Interviewer: This site on the regulatory protein MarR, from unclassified Bacillota, mixes greasy helical surface with charged and polar side chains. How does a nanobody cover the one while satisfying the other?

The target sequence is MERPKHLGARVRVLAQNIKQAFDRKLTALGLTTQQSFVLRYLYEHSEEKVYPKDIEKRFDLTHPTVSGLIQRLEAKDFVVCEPDDDDHRCKRIRMTQKAETCQQEIFRHILSTERILTAGMSPEEVETFLRLLSLANDNLCAELQKEELEQ

The starting nanobody is QVQLVESGGGSVQAGGSLRLSCAASGNTSSIFVYGWFRQAPGKEREGVAALFTKTGNTYYADSVKGRFTVSLDNAKNTVYLQMNSLKPEDTALYYCAALATVRDPRTGEDILELYWGQGTQVTVSA

Folding the sequences together gives this model.
């Protein structure tokens, strides 16, 4: 059995460090990763009425799990659960201004991370890095798809 | 996939005004924030303004507050940067950026995608 190649291991370590930095930012904002996904979903659907069942369907989560997520988000003032005039037994969920401010901070973090990652690279080097990373990923994806068809 | 094309850059004397445009095409319904950035020669790229697409909320760097205004025409998928009372230090290459949520079809996970335009030059002479 061959040892992992340097390229694969280095890409994995970089991905882990990027994830760690993002998770630290979310923790500083008082969010878990799953909570941040729910908030983004609420933002995307802010022009619609959103109910707990919509979140269950979107994330393939059980009713108790979603109920707990919503309760924790509401306790932190990230969402408001209101009775719906059309269906007073179903509480519609909407995002607060606090949650929108968190979305802005996440946007700033993503941009800051991109600047940090590319520091010391020329524009040509950044373009080459992206192209080669995509090529390596495409090569691996093609091999994985080939294995699935042989099953 | 989103494409961004900036326009409206040019040369102007201090105190003048310019309006930058950023036309978005492709899967624009997935964009939840637009940003304007700028980079002067020998300096790091810095954020200038941002607009959140669903709420219309806007944010500005301290150096441009009161002088610059970001706005969005949803029907045209075009974000604007109105720049008034321009100063020589506003000279830079200005970029439009968009952050979108894209669902990974393999895993169903939401991925944040960052798109950049090519930039448009703004030059402010004393």
């Amino acid at each position: 059995m061959e040892r992992p190649k340097h390229l694969g291991a280095r890409v994995r370590v970089l991905a882990q460090n990027i994830k760690q930095a993002f998770d630290r930012k979310l923790t500083a904002l008082g969010l878990t990763t799953q909570q941040s996904f729910v908030l983004r979903y609420l933002y995307e659907h802010s022009e619609e009425k959103v109910y707990p069942k919509d979140i269950e369907k979107r994330f393939d989560l059980t009713h108790p799990t979603v109920s707990g997520l919503i309760q924790r988000l509401e306790a932190k003032d990230f969402v408001v659960c209101e009775p719906d005039d059309d269906d007073h037994r179903c509480k519609r969920i909407r995002m607060t201004q606090k949650a929108e401010t968190c979305q802005q901070e996440i946007f700033r973090h993503i941009l800051s991370t991109e600047r940090i990652l590319t520091a010391g690279m020329s524009p040509e080097e950044v373009e080459t890095f992206l192209r080669l990373l995509s090529l390596a990923n495409d090569n691996l994806c093609a091999e994985l798809q080939k294995e699935e068809l042989e099953q | 996939q989103v494409q961004l094309v900036e326009s409206g850059g040019g040369s102007v004397q201090a105190g003048g005004s310019l309006r930058l445009s950023c036309a978005a095409s492709g899967n624009t319904s997935s964009i939840f924030v637009y940003g304007w950035f700028r980079q002067a020669p020998g300096k790091e790229r810095e954020g200038v303004a941002a607009l959140f697409t669903k709420t219309g909320n806007t944010y500005y760097a301290d150096s441009v507050k009161g002088r610059f205004t970001v706005s969005l025409d949803n029907a045209k998928n075009t974000v604007y940067l109105q720049m008034n009372s321009l100063k020589p230090e506003d000279t830079a290459l200005y970029y439009c950026a968009a952050l979108a949520t894209v669902r990974d079809p393999r895993t169903g996970e939401d991925i944040l995608e960052l798109y950049w335009g090519q930039g448009t030059q703004v030059t402010v002479s004393a």

Designer: Every structure and binding outcome here is a computational prediction, not a measurement. Numbering is sequential along each chain, with no antibody scheme. Initially, the binder's CDR1 and CDR2 meet the target around Y43, CDR2 also reaches target E100, and CDR3 and the framework cover target F107, I110 and L111.

Interviewer: Binder T55, in CDR2, touches target E100 and hydrogen-bonds to it. What does T55I do?

Designer: The modelled interaction gets weaker, and the binder has no reliable placement. Isoleucine lacks the hydroxyl, so it probably leaves the carboxylate facing a greasy group.

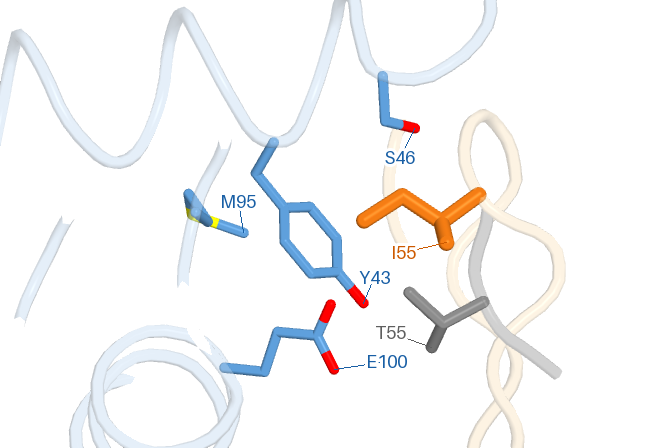
T55I beside target Y43, S46 and E100, with the old side chain gray, the new one orange and target residues blue. Here and below, any dashes link polar atoms that lie close in one sampled model; only those that persist from model to model count as bonds in the text.

Interviewer: In CDR3, L112 rests against target R40 and I110. What about L112I?

Designer: Predicted binding is about the same. Isoleucine keeps both partners, suggesting that either shape fits, although binder T55 and N57 lose some contact with target E100. The starting design remains the current lead.

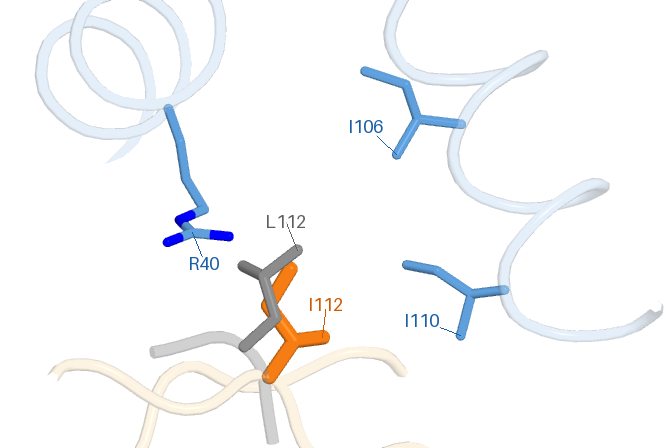
L112I with target R40, I106 and I110.

Interviewer: A50L enlarges a CDR2 residue that has no consistent contact with the target. Does that matter?

Designer: The modelled interaction holds level, so the replacement is not kept. Leucine reaches target Q104 and F107, but extra contact evidently need not bring a gain.

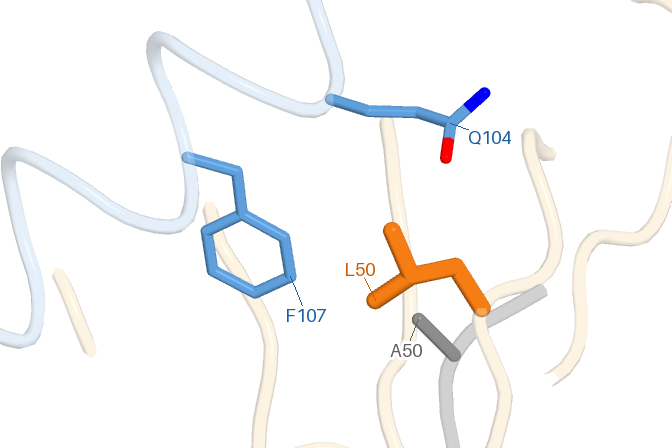
A50L with target Q104 and F107.

Interviewer: G108 in CDR3 only grazes target R58. What happens with G108E?

Designer: There is no real change in predicted binding, and glycine stays. The glutamate finds no lasting partner, so no salt bridge forms there, though binder T101 gains a hydrogen bond to target R40.

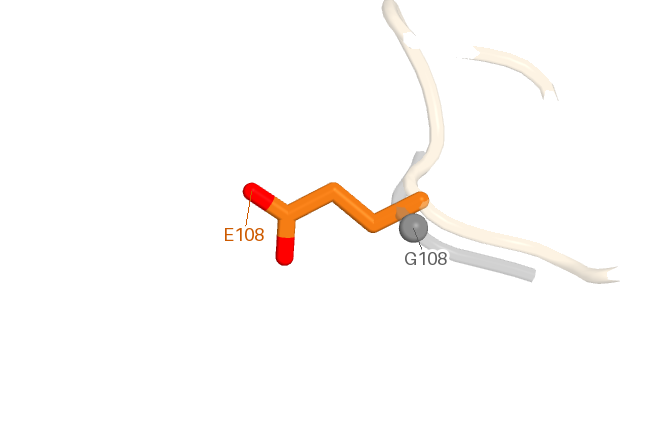
G108E, with no target residue near enough to be drawn.

Interviewer: F52 in CDR2 lies against target Y43, Q103 and Q104. How does F52A fare?

Designer: It weakens the modelled interaction and leaves the binding position uncertain. A methyl group probably cannot fill the space the ring occupies.

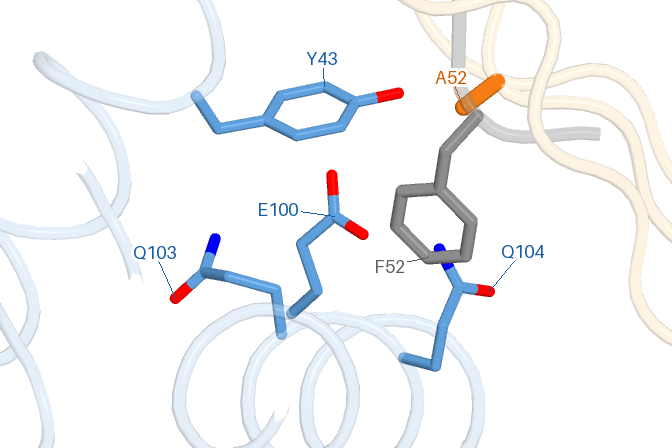
F52A with target Y43, E100, Q103 and Q104.

Interviewer: Nearby, binder N57 contacts target E100 and hydrogen-bonds to it. And N57Y?

Designer: The modelled interaction is essentially unchanged. Tyrosine moves the contact and hydrogen bond to target Q104, while binder Y59 loses Q104 and binder F37 loses target F107. It looks like an even trade, and N57 stays.

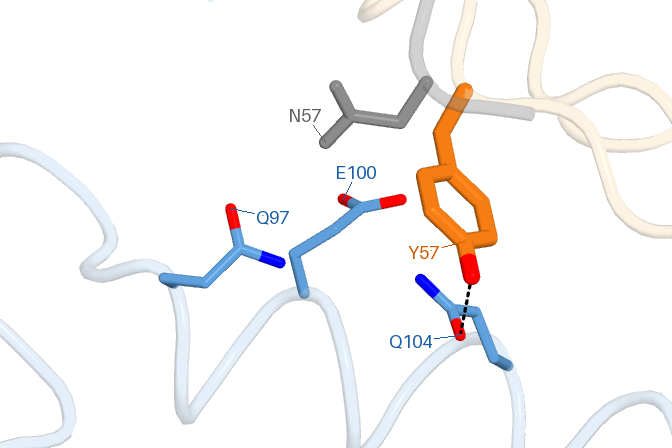
N57Y with target Q97, E100 and Q104.

Interviewer: L99 in CDR3 sits against target F107 and I110. What comes of L99S?

Designer: A weaker modelled interaction, with no dependable arrangement of the complex. Small, polar serine presumably leaves those hydrophobic side chains poorly covered.

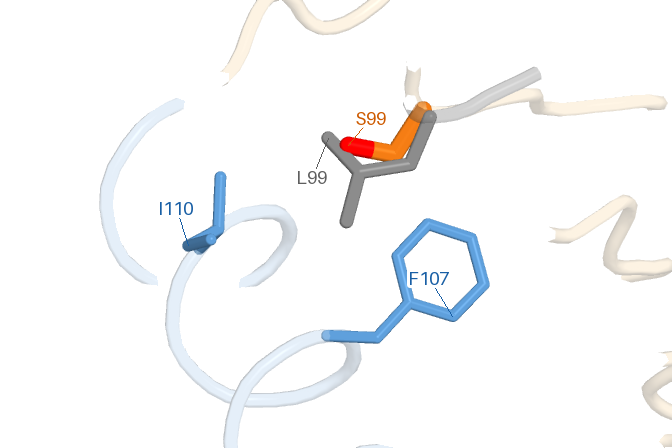
L99S with target F107 and I110.

Interviewer: F52G removes the binder side chain that meets target Y43, Q103 and Q104. What follows?

Designer: The modelled interaction weakens, and no clear binding mode emerges. Glycine likely leaves a gap, as alanine does, and may also loosen the loop.

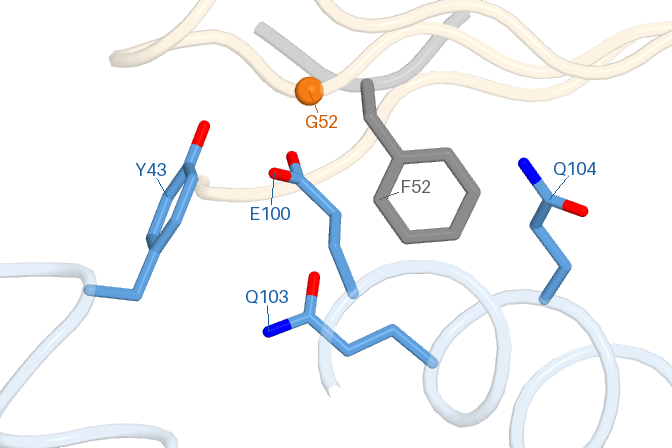
F52G with target Y43, E100, Q103 and Q104.

Interviewer: F52H offers those same target residues a different ring. How does it compare?

Designer: Predicted binding is weaker than in the current lead, and the placement is unsure. Histidine is more polar, so a ring alone seems insufficient where greasy surface is needed.

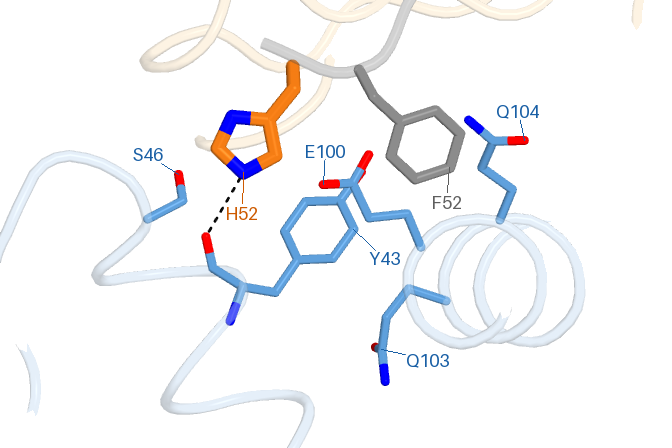
F52H with target Y43, S46, E100, Q103 and Q104.

Interviewer: K54 in CDR2 touches target Y43 and E44, and its backbone hydrogen-bonds to Y43. What about K54L?

Designer: The modelled interaction gets weaker, without a trustworthy structure to inspect. Leucine could make the same backbone bond, so the side chain is the likely cause: a flexible, positive lysine may suit the acidic neighbourhood better.

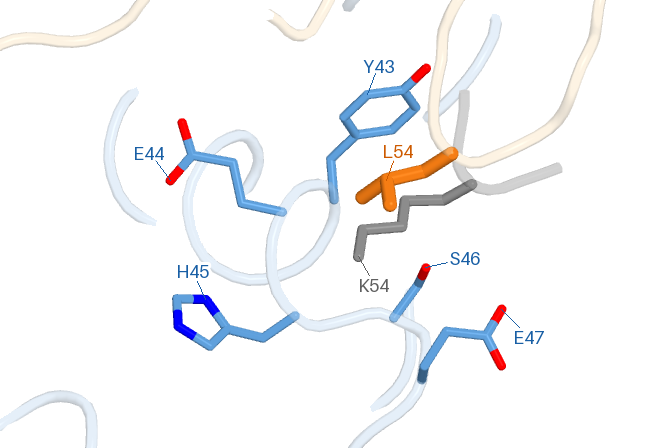
K54L with target Y43, E44, H45, S46 and E47.

Interviewer: F52L puts an aliphatic side chain where the binder's ring meets target Y43, Q103 and Q104. What is the result?

Designer: The modelled interaction gets stronger, and this variant becomes the current lead. Leucine keeps target Y43 and touches E100 in place of the glutamines. It probably supplies the hydrophobic bulk that alanine, glycine and histidine lack, in a shape that fits better than phenylalanine.

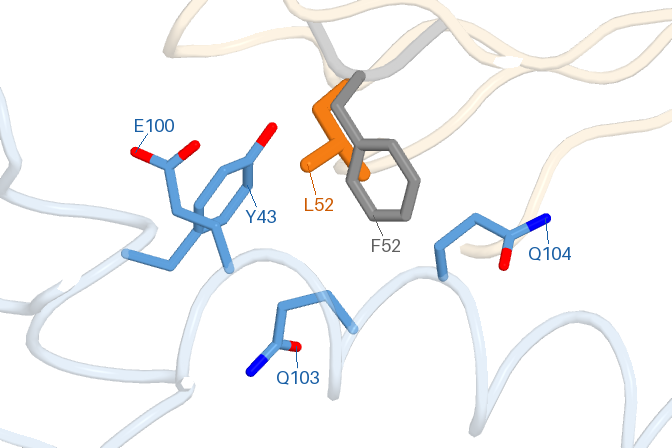
F52L with target Y43, E100, Q103 and Q104.

Interviewer: F32 in CDR1 contacts target R40 and Y43, with a backbone hydrogen bond to Y43. What does F32Y change?

Designer: Predicted binding stays level with the current lead, which is retained. Tyrosine preserves those contacts, and its hydroxyl apparently adds nothing useful. Elsewhere, binder T55 gains target Y43 and binder Y59 gains target T101, while binder K54 loses target E44.

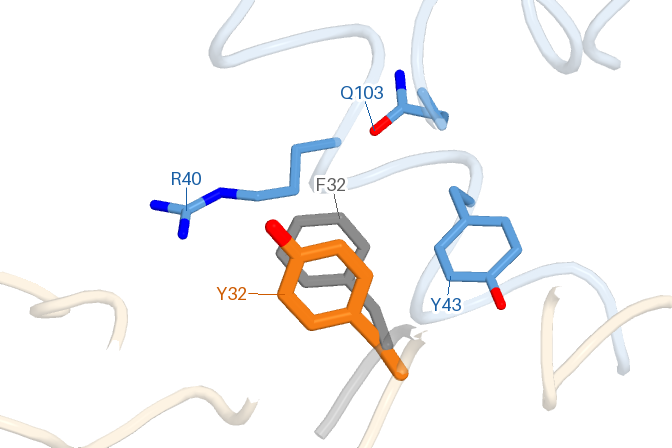
F32Y with target R40, Y43 and Q103.

Interviewer: In the current lead, CDR3 residue L114 meets target I110, L111 and E114. How does L114F do?

Designer: The modelled interaction becomes much weaker, and the binder has no settled position. The larger, rigid ring may crowd this stretch of helix.

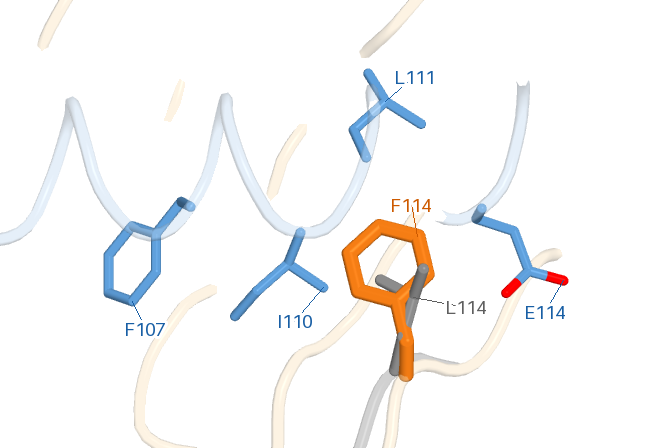
L114F with target F107, I110, L111 and E114.

Interviewer: Binder L52 lies against target Y43 and E100. What about its isomer, with L52I?

Designer: That makes the modelled interaction far weaker, with no credible placement. Isoleucine branches right beside the backbone, so shape probably matters here as much as greasiness.

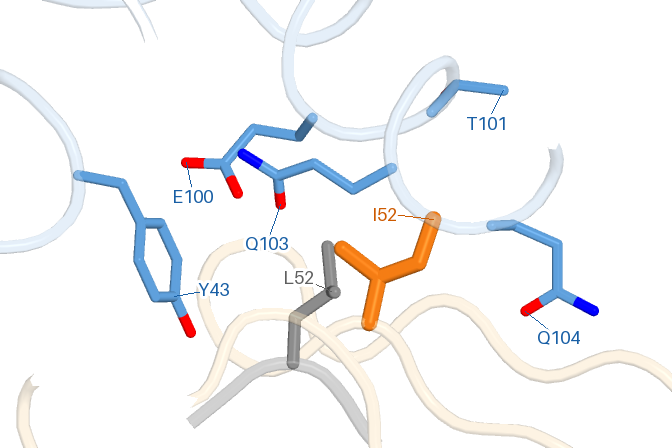
L52I with target Y43, E100, T101, Q103 and Q104.

Interviewer: L114I makes the same swap where the binder touches target I110, L111 and E114. What happens there?

Designer: Predicted binding weakens, though less than with phenylalanine, and the geometry is again unresolved. Bulk near the backbone may be awkward to accommodate.

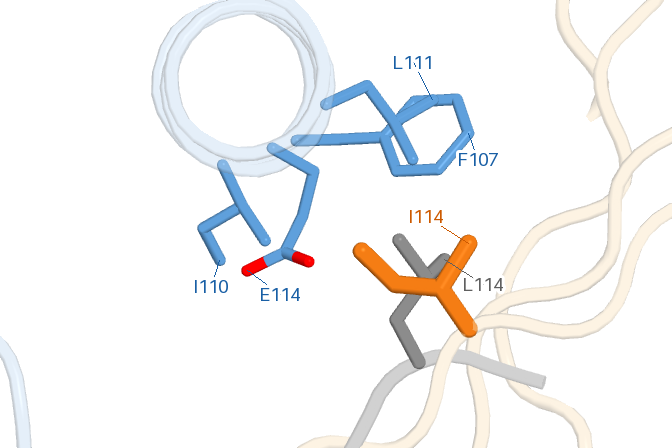
L114I with target F107, I110, L111 and E114.

Interviewer: And L114S, which offers target I110, L111 and E114 a small polar side chain in place of leucine?

Designer: The modelled interaction gets much stronger, making this the current lead, with L52 carried along. Serine touches only target E114, and the binder shifts. Binder F32 moves from target R40 to F107, and binder F37 from target F107 to R108. Binder R103 leaves the like charge of target R58, though binder R45 approaches target R115. Given the results with phenylalanine and isoleucine, I infer that bulk here obstructs a better overall seating.

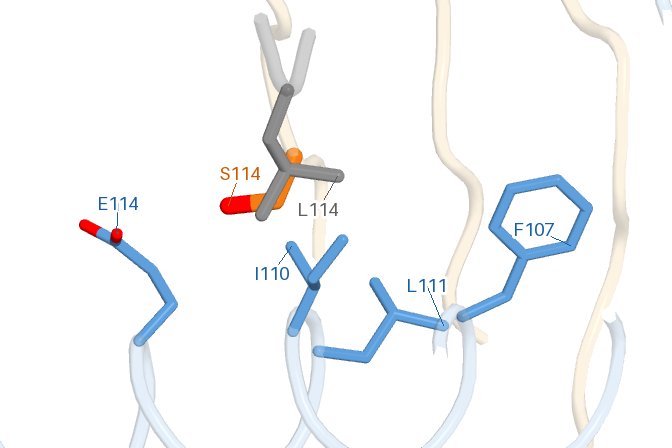
L114S with target F107, I110, L111 and E114.

Interviewer: Binder F32 now contacts target Y43 and F107, keeping its backbone bond to Y43. What does F32L do?

Designer: It strengthens the modelled interaction and is kept. Leucine retains those contacts and adds target E44. Binder R106 gains target C141, while binder T101 loses its hydrogen bond to E44. Leucine may fit the shifted interface better than a ring, though the contacts alone do not establish why.

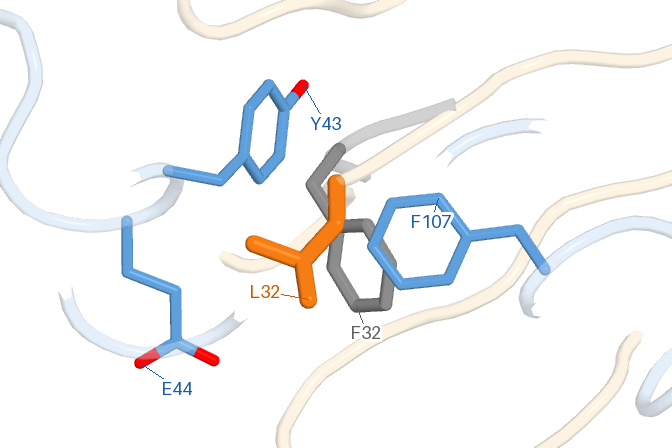
F32L with target Y43, E44 and F107.

Interviewer: Which design comes out best overall?

Designer: The one combining F32L, F52L and L114S. Its modelled interaction is much stronger than the starting design's, and its interface is predicted with confidence.

Its sequence is QVQLVESGGGSVQAGGSLRLSCAASGNTSSILVYGWFRQAPGKEREGVAALLTKTGNTYYADSVKGRFTVSLDNAKNTVYLQMNSLKPEDTALYYCAALATVRDPRTGEDILESYWGQGTQVTVSA

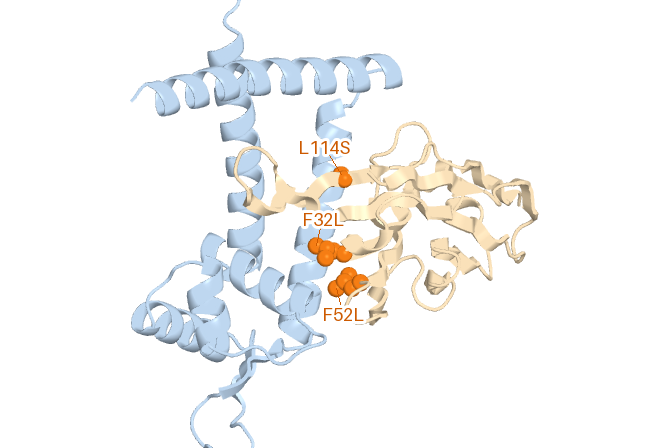
The final complex, with the target pale blue, the binder pale orange and side chains that differ from the start as orange spheres.

Interviewer: So what does this target want from a binder?

Designer: Around target Y43, the predictions favor leucine at binder positions 32 and 52, with backbone hydrogen bonds from L32, T53 and K54. Target E100 takes hydrogen bonds from binder T55, N57 and Y59, although position 57 tolerates tyrosine. Target F107, I110 and L111 suit hydrophobic cover, supplied by binder L99 with V33, F37, L112 and W116. At binder position 114, facing target E114, small polar serine is preferred.

The predictions argue against tiny, polar or beta-branched residues at binder position 52, bulky hydrophobic ones at 114, serine at 99, and greasy replacements for K54 or T55. Overall, they favor a well-fitting shape over simply adding contact.